# Antibody Fv mutants against a Sphingomonas DUF1488 domain-containing protein

Target sequence: MPNTGLTIDTATFTDNPTDYQVEFTGTVDDEQQQFAVKYSALEALAGEQTLDDPLSVAQAQTARLAEAAGKALGRGQASDLVTIGEGDLL

Starting Fv, numbered sequentially along each chain: VH: EVQLVQSGAEVKKPGESLKISCKGSGYSDDLISVGWVRQMPGKGLEWMGMIVLFINKAYYSEKFKVQVTISADKSISTAYLQWSSLKASDTAMYYCARPKSDSDDQYEYWGQGTLVTVSS VL: DIVMTQTPLSLSVTPGQPASISCRSSQSLVYYDGRTLLHWYLQKPGQSPQLLIYEASNRASGVPDRFSGSGSGTDFTLKISRVEAEDVGVYYCMQNYQVPYTFGQGTKVEIK

This is the structural model for those sequences.
């Protein structure tokens, strides 16, 4: 049977350069959670490609972001906005 | 100590190009963004835009978006502001500024300013 | 764009007397994490701007305790409890809540 998974609403990707992050909404078992992926993590996800558009990188890397978001949630961070850093990538 | 050192004053004619620089030192791991602020003679401060070095992306105030180019060379901790064709109305003082860290995002460090004079 | 409105634009103060500067934003500057992204700068004659107050009420390093900031939401105040000769200059409020970042028009403080 399917396991609990995180689904990213890719229409919600929003660039926030004040905090150096891209923000988005994910859904886990019909509950919505706000996430922010730091630019440093996005740079790691993009590899060797130059990033001129962090939203394009987030769109291209949605599957890896969903996995990293799940790891960030699992850290037990009690927050309205769960932050995804480089440490959440594998 | 963190310092931002800007290139020296410039006297130019209309139509000439110009690139001014802002070099950071004393802060090796945390040069995350550099903003540019204009002050016309006798006037207030205007935010022009900034470059975010993590993603090598410039963000502009709409007023300046087609007037200038903001760029950086991360390898030498230097940000740039450049014009392809100067106008007399570009005569102003130009400051660079940066936050202390990615968690303290207010402009805490300021360069000394670069005076640009554009006249016939 | 967030419009930042300062009052007064000019202030002449007898030494030792208090001064108060108002800044109003066109929308709330309270961030998701509870921070208020409103900052105050002083530009002394012939100098670069320097940070005085960050996040509405926190004094920057080395700023005398005669300076205080208050307010939340859209209405903010910078107070100088006793103005000294070295406090002369132009005071600016600034928001970095969202791009484009914006400054108030400035308040020139003079001794008289």
């Amino acid at each position: 049977m399917p396991n609990t998974g995180l689904t990213i609403d890719t229409a919600t990707f929003t660039d926030n350069p004040t905090d150096y992050q891209v923000e988005f909404t994910g859904t886990v078992d019909d509950e919505q959670q706000q996430f922010a992926v730091k630019y440093s993590a996005l740079e790691a996800l993009a590899g060797e490609q130059t990033l001129d558009d962090p939203l394009s990188v987030a769109q291209a890397q949605t599957a890896r972001l969903a996995e990293a978001a799940g790891k960030a949630l699992g850290r037990g961070q009690a927050s309205d906005l769960v932050t995804i850093g480089e440490g959440d990538l594998l | 100590e963190v310092q931002l050192v800007q290139s020296g004053a410039e006297v130019k004619k209309p139509g000439e190009s110009l690139k001014i620089s802002c070099k950071g030192s004393g802060y090796s791991d945390d040069l995350i963004s550099v903003g540019w602020v204009r002050q016309m003679p006798g006037k207030g401060l205007e935010w022009m835009g900034m470059i975010v070095l993590f993603i090598n992306k410039a963000y502009y105030s709409e007023k300046f978006k087609v007037q200038v180019t903001i760029s950086a060379d991360k390898s030498i901790s230097t940000a740039y502001l450049q014009w392809s064709s100067l106008k007399a109305s570009d005569t102003a003082m130009y400051y660079c500024a940066r936050p202390k860290s990615d968690s303290d995002d207010q402009y805490e460090y300021w360069g000394q300013g670069t005076l640009v004079t554009v006249s016939s | 764009d967030i419009v930042m409105t300062q009052t007064p634009l000019s202030l002449s103060v007898t030494p030792g007397q208090p001064a108060s500067i108002s800044c109003r934003s066109s929308q709330s500057l309270v961030y998701y994490d509870g921070r208020t992204l409103l900052h105050w700068y002083l530009q002394k004659p012939g100098q670069s701007p320097q940070l005085l107050i960050y996040e509405a009420s926190n004094r920057a390093s080395g700023v005398p305790d005669r300076f205080s900031g208050s307010g939340s939401g859209t209405d903010f105040t910078l107070k100088i409890s006793r103005v000294e000769a070295e406090d002369v200059g132009v005071y600016y409020c600034m928001q970095n809540y969202q791009v484009p970042y914006t400054f108030g028009q400035g308040t020139k403080v003079e001794i008289k």

All structures and outcomes are computational predictions, untested by experiment.

## Heavy S33F/N56D

Heavy S33F/N56D greatly reduces predicted binding relative to the starting Fv, which remains the template. Heavy Ser33 hydrogen-bonds to and rests against target Tyr20, whereas heavy Asn56 only grazes target Leu51 and Asp52. The mutant cannot be placed reliably. Phenylalanine lacks the hydroxyl and may crowd Tyr20, although the two mutations are not separated.

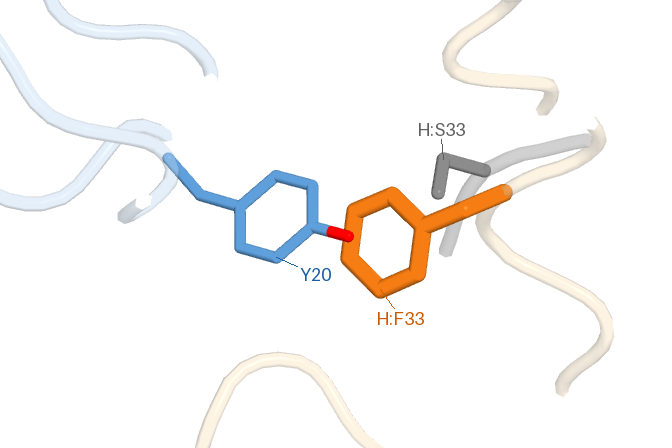
Heavy S33F overlaid on the template pose near target Tyr20, with the old side chain gray, the new one orange and the target blue. Each close-up shows one of several predicted models, with close polar atoms joined by dashes; the discussion ignores those that don't recur across predictions.

## Heavy Y59G/light Y97S

With heavy Y59G/light Y97S, predicted affinity falls sharply, and neither mutation is kept. Heavy Tyr59 hydrogen-bonds to target Asp15 and Tyr39 and lies against Asp15 and Pro17, while light Tyr97 scarcely reaches target Thr18. No dependable binding mode emerges. Removing the better-connected heavy-chain tyrosine is the likelier cause.

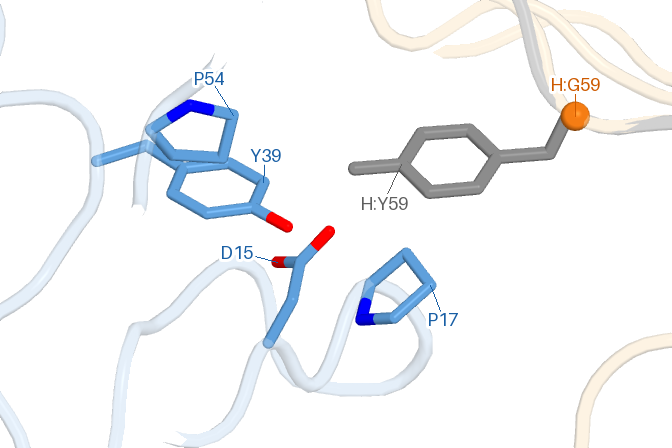
Heavy Y59G overlaid on the template pose, with target Asp15, Pro17, Tyr39 and Pro54.

## Heavy I55F

Heavy I55F improves predicted binding and becomes the template. The CDR-H2 isoleucine contacts target Tyr39, Leu51 and Pro54; phenylalanine keeps these and adds Leu42, Asp53 and Val57. Heavy Lys57 also gains a salt bridge to target Asp53. In this background, the ring probably helps by covering more of a largely hydrophobic patch.

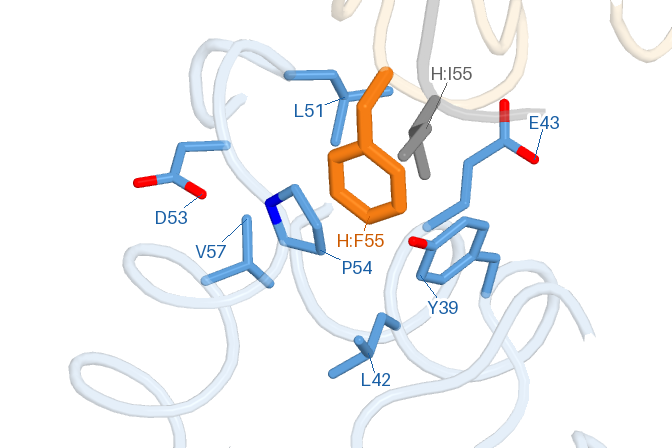
Heavy I55F among target Tyr39, Leu42, Leu51, Asp53, Pro54 and Val57.

## Heavy D102E/light L37Y

The pair heavy D102E/light L37Y is predicted to be advantageous and is carried forward. In CDR-H3, the longer Glu102 retains target Tyr20 and reaches target Lys38. Light Leu37 hardly meets target Thr18, but tyrosine contacts both Thr18 and Asp19 and hydrogen-bonds to the latter. Light Tyr31 trades its hydrogen bond with target Asn16 for one with Glu23. Extra reach at either mutated site could explain the gain.

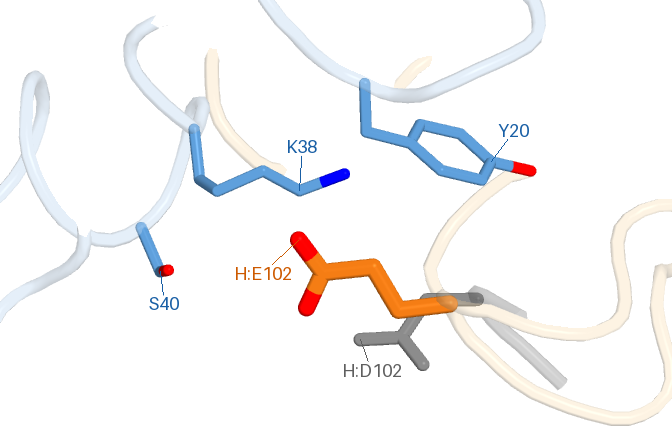
Heavy D102E beside target Tyr20, Lys38 and Ser40.

## Heavy Y59I

Heavy Y59I is predicted to be severely damaging and is set aside. Isoleucine still touches target Pro17 but cannot hydrogen-bond to Asp15 or Tyr39. The pose shifts, separating heavy Met50 from target Pro17 and heavy Phe55 from target Leu42 and Leu51. The tyrosine therefore appears to hold CDR-H2 in position.

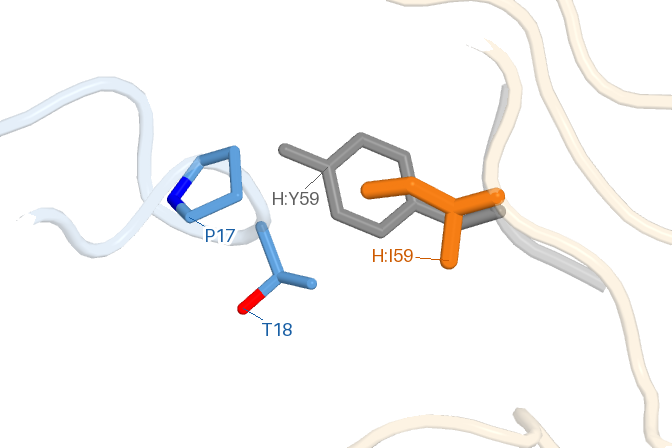
Heavy Y59I near target Pro17 and Thr18, with the template overlaid on the mutant pose.

## Light N96L

With light N96L, predicted binding is essentially unchanged, and the template stays. This CDR-L3 residue loses its packing against target Thr18 but preserves the backbone hydrogen bond, suggesting that the asparagine amide is dispensable while that bond survives.

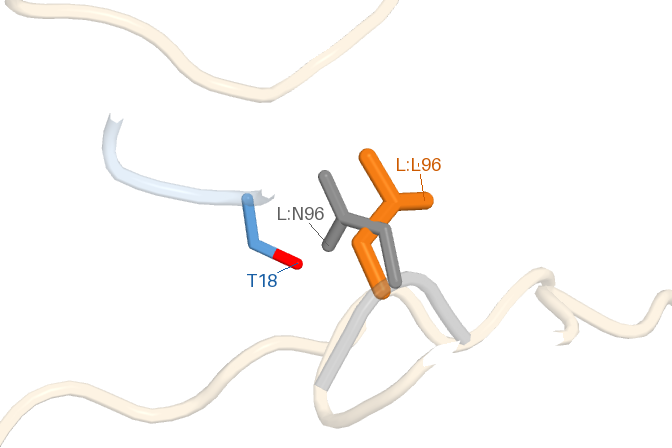
Light N96L next to target Thr18.

## Heavy F55T/E102Y

Heavy F55T/E102Y causes a large fall in predicted affinity and is not adopted. Of the phenylalanine's partners, heavy Thr55 keeps only target Tyr39 and Leu51. Heavy Tyr102 retains target Tyr20 but loses Lys38, whose charge complements the glutamate. Salt bridges from heavy Lys57 and Lys74 to target Asp53 and Glu43, respectively, also disappear. Either mutation could be responsible.

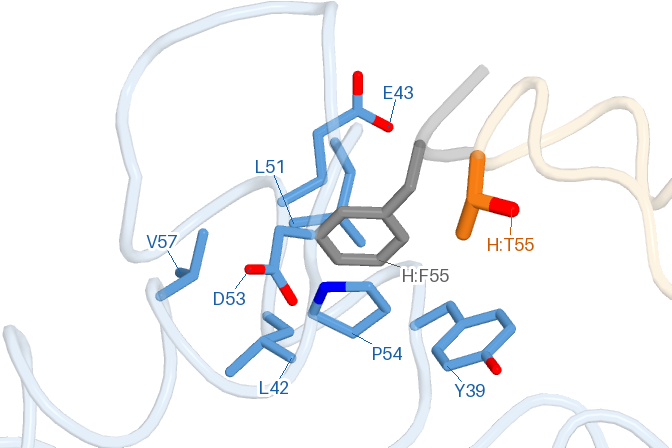
Heavy F55T with target Tyr39, Leu42, Leu51, Asp53, Pro54 and Val57.

## Heavy F54I/light Y31R

For heavy F54I/light Y31R, predicted affinity rises, making this mutant the template. Heavy Phe54 contacts target Tyr20, Tyr39 and Ser40, whereas isoleucine sits against the helical Tyr39 and Glu43. In CDR-L1, Arg31 replaces a hydrogen bond to target Glu23 with a salt bridge. This charge pairing plausibly helps, though its share of the gain is unresolved.

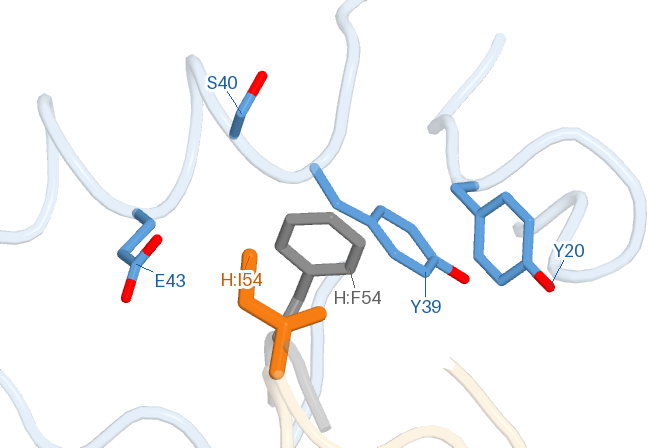
Heavy F54I beside target Tyr20, Tyr39, Ser40 and Glu43.

## Heavy F55V

Heavy F55V is predicted to be tolerated, without displacing the template. Valine holds target Tyr39 and Leu51 but gives up Leu42, Asp53 and Pro54, and heavy Lys57 loses its bridge to Asp53. The contacts do not explain why this costs so little; the ring seems unnecessary in this background.

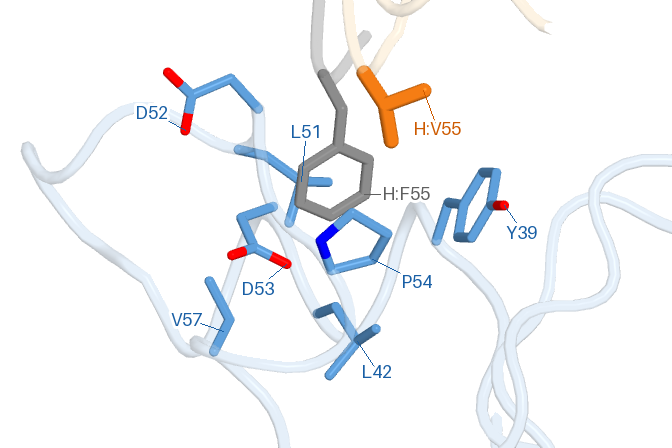
Heavy F55V among target Tyr39, Leu42, Leu51, Asp53 and Pro54.

## Heavy F55T/D105T

In heavy F55T/D105T, predicted binding is improved, and both mutations enter the template. Like valine, heavy Thr55 contacts only target Tyr39 and Leu51. In CDR-H3, Thr105 maintains contact with target Thr18 while removing a negative charge near target Asp19, and light Val99 now meets target Pro17. Relief of repulsion is a reasonable explanation, though D105T is not tested alone. The result also points toward E102Y as the main liability in heavy F55T/E102Y.

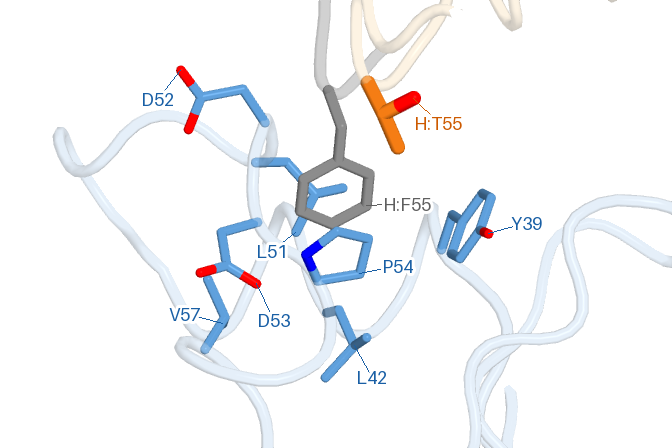
Heavy F55T near target Tyr39, Leu42, Leu51, Asp53 and Pro54.

## Heavy E102M/light N96S

Heavy E102M/light N96S strongly reduces predicted binding, so the template is retained. Unlike the glutamate, heavy Met102 only brushes target Tyr20. Light Ser96 loses the backbone hydrogen bond and most of its contact with target Thr18, and the hydrogen bond from light Tyr101 to Thr18 goes too. The paired mutations seem to loosen both chains' hold on the same target loop.

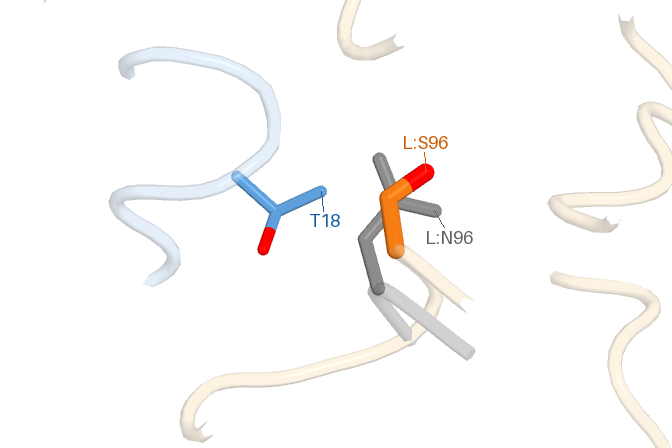
Light N96S beside target Thr18.

## Heavy S33I/light V99A

Heavy S33I/light V99A is predicted to be damaging and is not carried forward. In CDR-H1, Ile33 still lies against target Tyr20 but lacks the serine's hydrogen bond. Light Ala99 no longer reaches target Pro17, and light Tyr101 loses its packing against target Thr18. The missing hydroxyl, the thinner CDR-L3 contact or both could account for the decline.

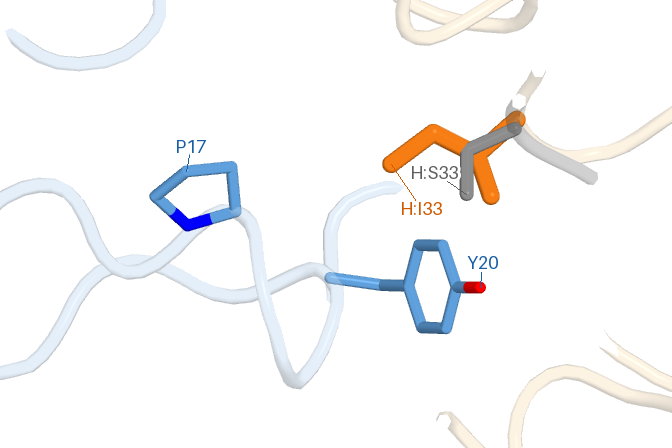
Heavy S33I near target Pro17 and Tyr20.

## Heavy Y59L/light N96D

With heavy Y59L/light N96D, predicted affinity falls, leaving the template in place. Like isoleucine, heavy Leu59 keeps target Pro17 but forfeits the hydrogen bonds to Asp15 and Tyr39. Light Asp96 loses both its backbone hydrogen bond and its packing with target Thr18, perhaps because an acid is unwelcome near target Asp19. New contacts elsewhere, including a salt bridge from heavy Lys74 to target Glu43, apparently fail to compensate.

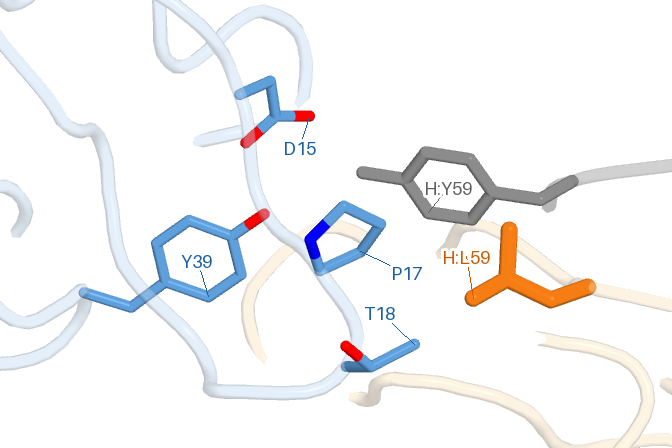
Heavy Y59L with target Asp15, Pro17, Thr18 and Tyr39.

## Light Y32F

Light Y32F leaves predicted binding about the same, and the template keeps its tyrosine. Either CDR-L1 ring rests against target Gln34, so the hydroxyl appears to contribute little here.

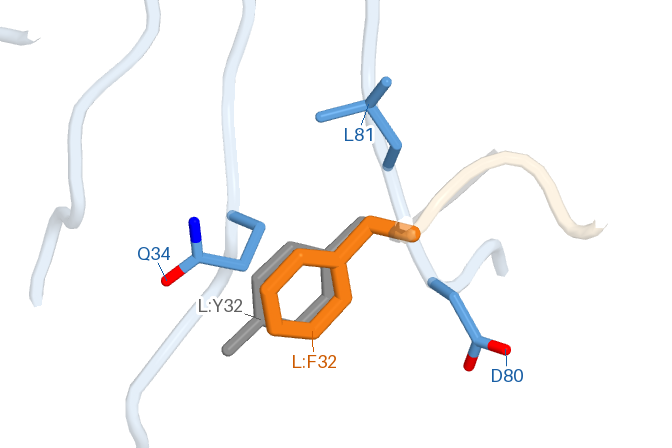
Light Y32F near target Gln34, Asp80 and Leu81.

## Heavy V52F/light Q98S

Heavy V52F/light Q98S greatly lowers predicted affinity and is discarded. Heavy Val52 contacts target Tyr20 and Tyr39, and phenylalanine adds Pro17. However, heavy Ser33 loses its packing against target Tyr20, and heavy Ile54 parts from target Tyr39 and Ser40. Light Ser98 gives up only a glancing contact with target Thr18, so crowding by the larger ring is the more plausible cause, though it is not isolated.

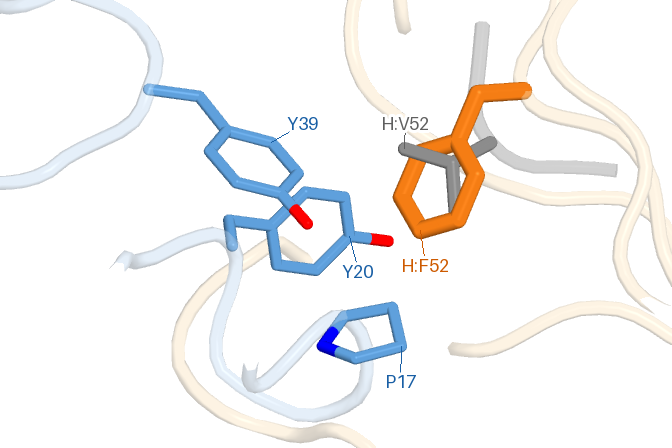
Heavy V52F among target Pro17, Tyr20 and Tyr39.

## Heavy F54I/I55T/D102E/D105T with light Y31R/L37Y

The best design overall carries heavy F54I/I55T/D102E/D105T and light Y31R/L37Y. Its predicted binding is greatly improved over the starting Fv, and its interface is modelled with confidence.

Final Fv: VH: EVQLVQSGAEVKKPGESLKISCKGSGYSDDLISVGWVRQMPGKGLEWMGMIVLITNKAYYSEKFKVQVTISADKSISTAYLQWSSLKASDTAMYYCARPKSESDTQYEYWGQGTLVTVSS VL: DIVMTQTPLSLSVTPGQPASISCRSSQSLVRYDGRTYLHWYLQKPGQSPQLLIYEASNRASGVPDRFSGSGSGTDFTLKISRVEAEDVGVYYCMQNYQVPYTFGQGTKVEIK

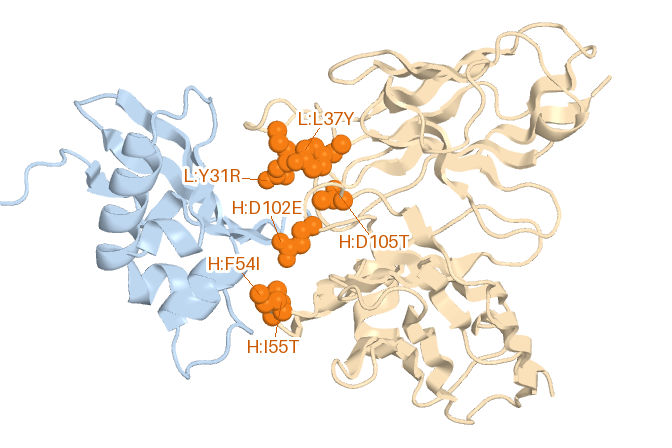
The final complex, with the target pale blue, the binder pale orange and side chains that differ from the starting Fv as orange spheres.

The predictions favor a binder that holds the target's Pro17 to Tyr20 stretch with both chains. On the heavy chain, this means small residues at positions 33 and 52 against target Tyr20, preferably serine and valine, with glutamate at 102. Heavy Tyr59, hydrogen-bonded to target Asp15 and Tyr39, has the clearest support. Heavy positions 54 and 55 cover the patch around target Tyr39, where compact branched side chains suffice in the later templates.

On the light chain, the favored contacts are mostly polar: arginines at 31 and 35 facing target Glu23 and Asp19, tyrosine at 37 bonded to target Asp19, and hydrogen bonds to target Thr18 from light Tyr101 and the backbone of position 96. The predictions disfavor aliphatic replacements for heavy Tyr59. With less certainty, since the evidence comes from paired mutations, they also disfavor bulk at heavy 33 or 52, tyrosine or methionine at heavy 102, an acid at heavy 105, and substitutions at light 96 that break its backbone hydrogen bond.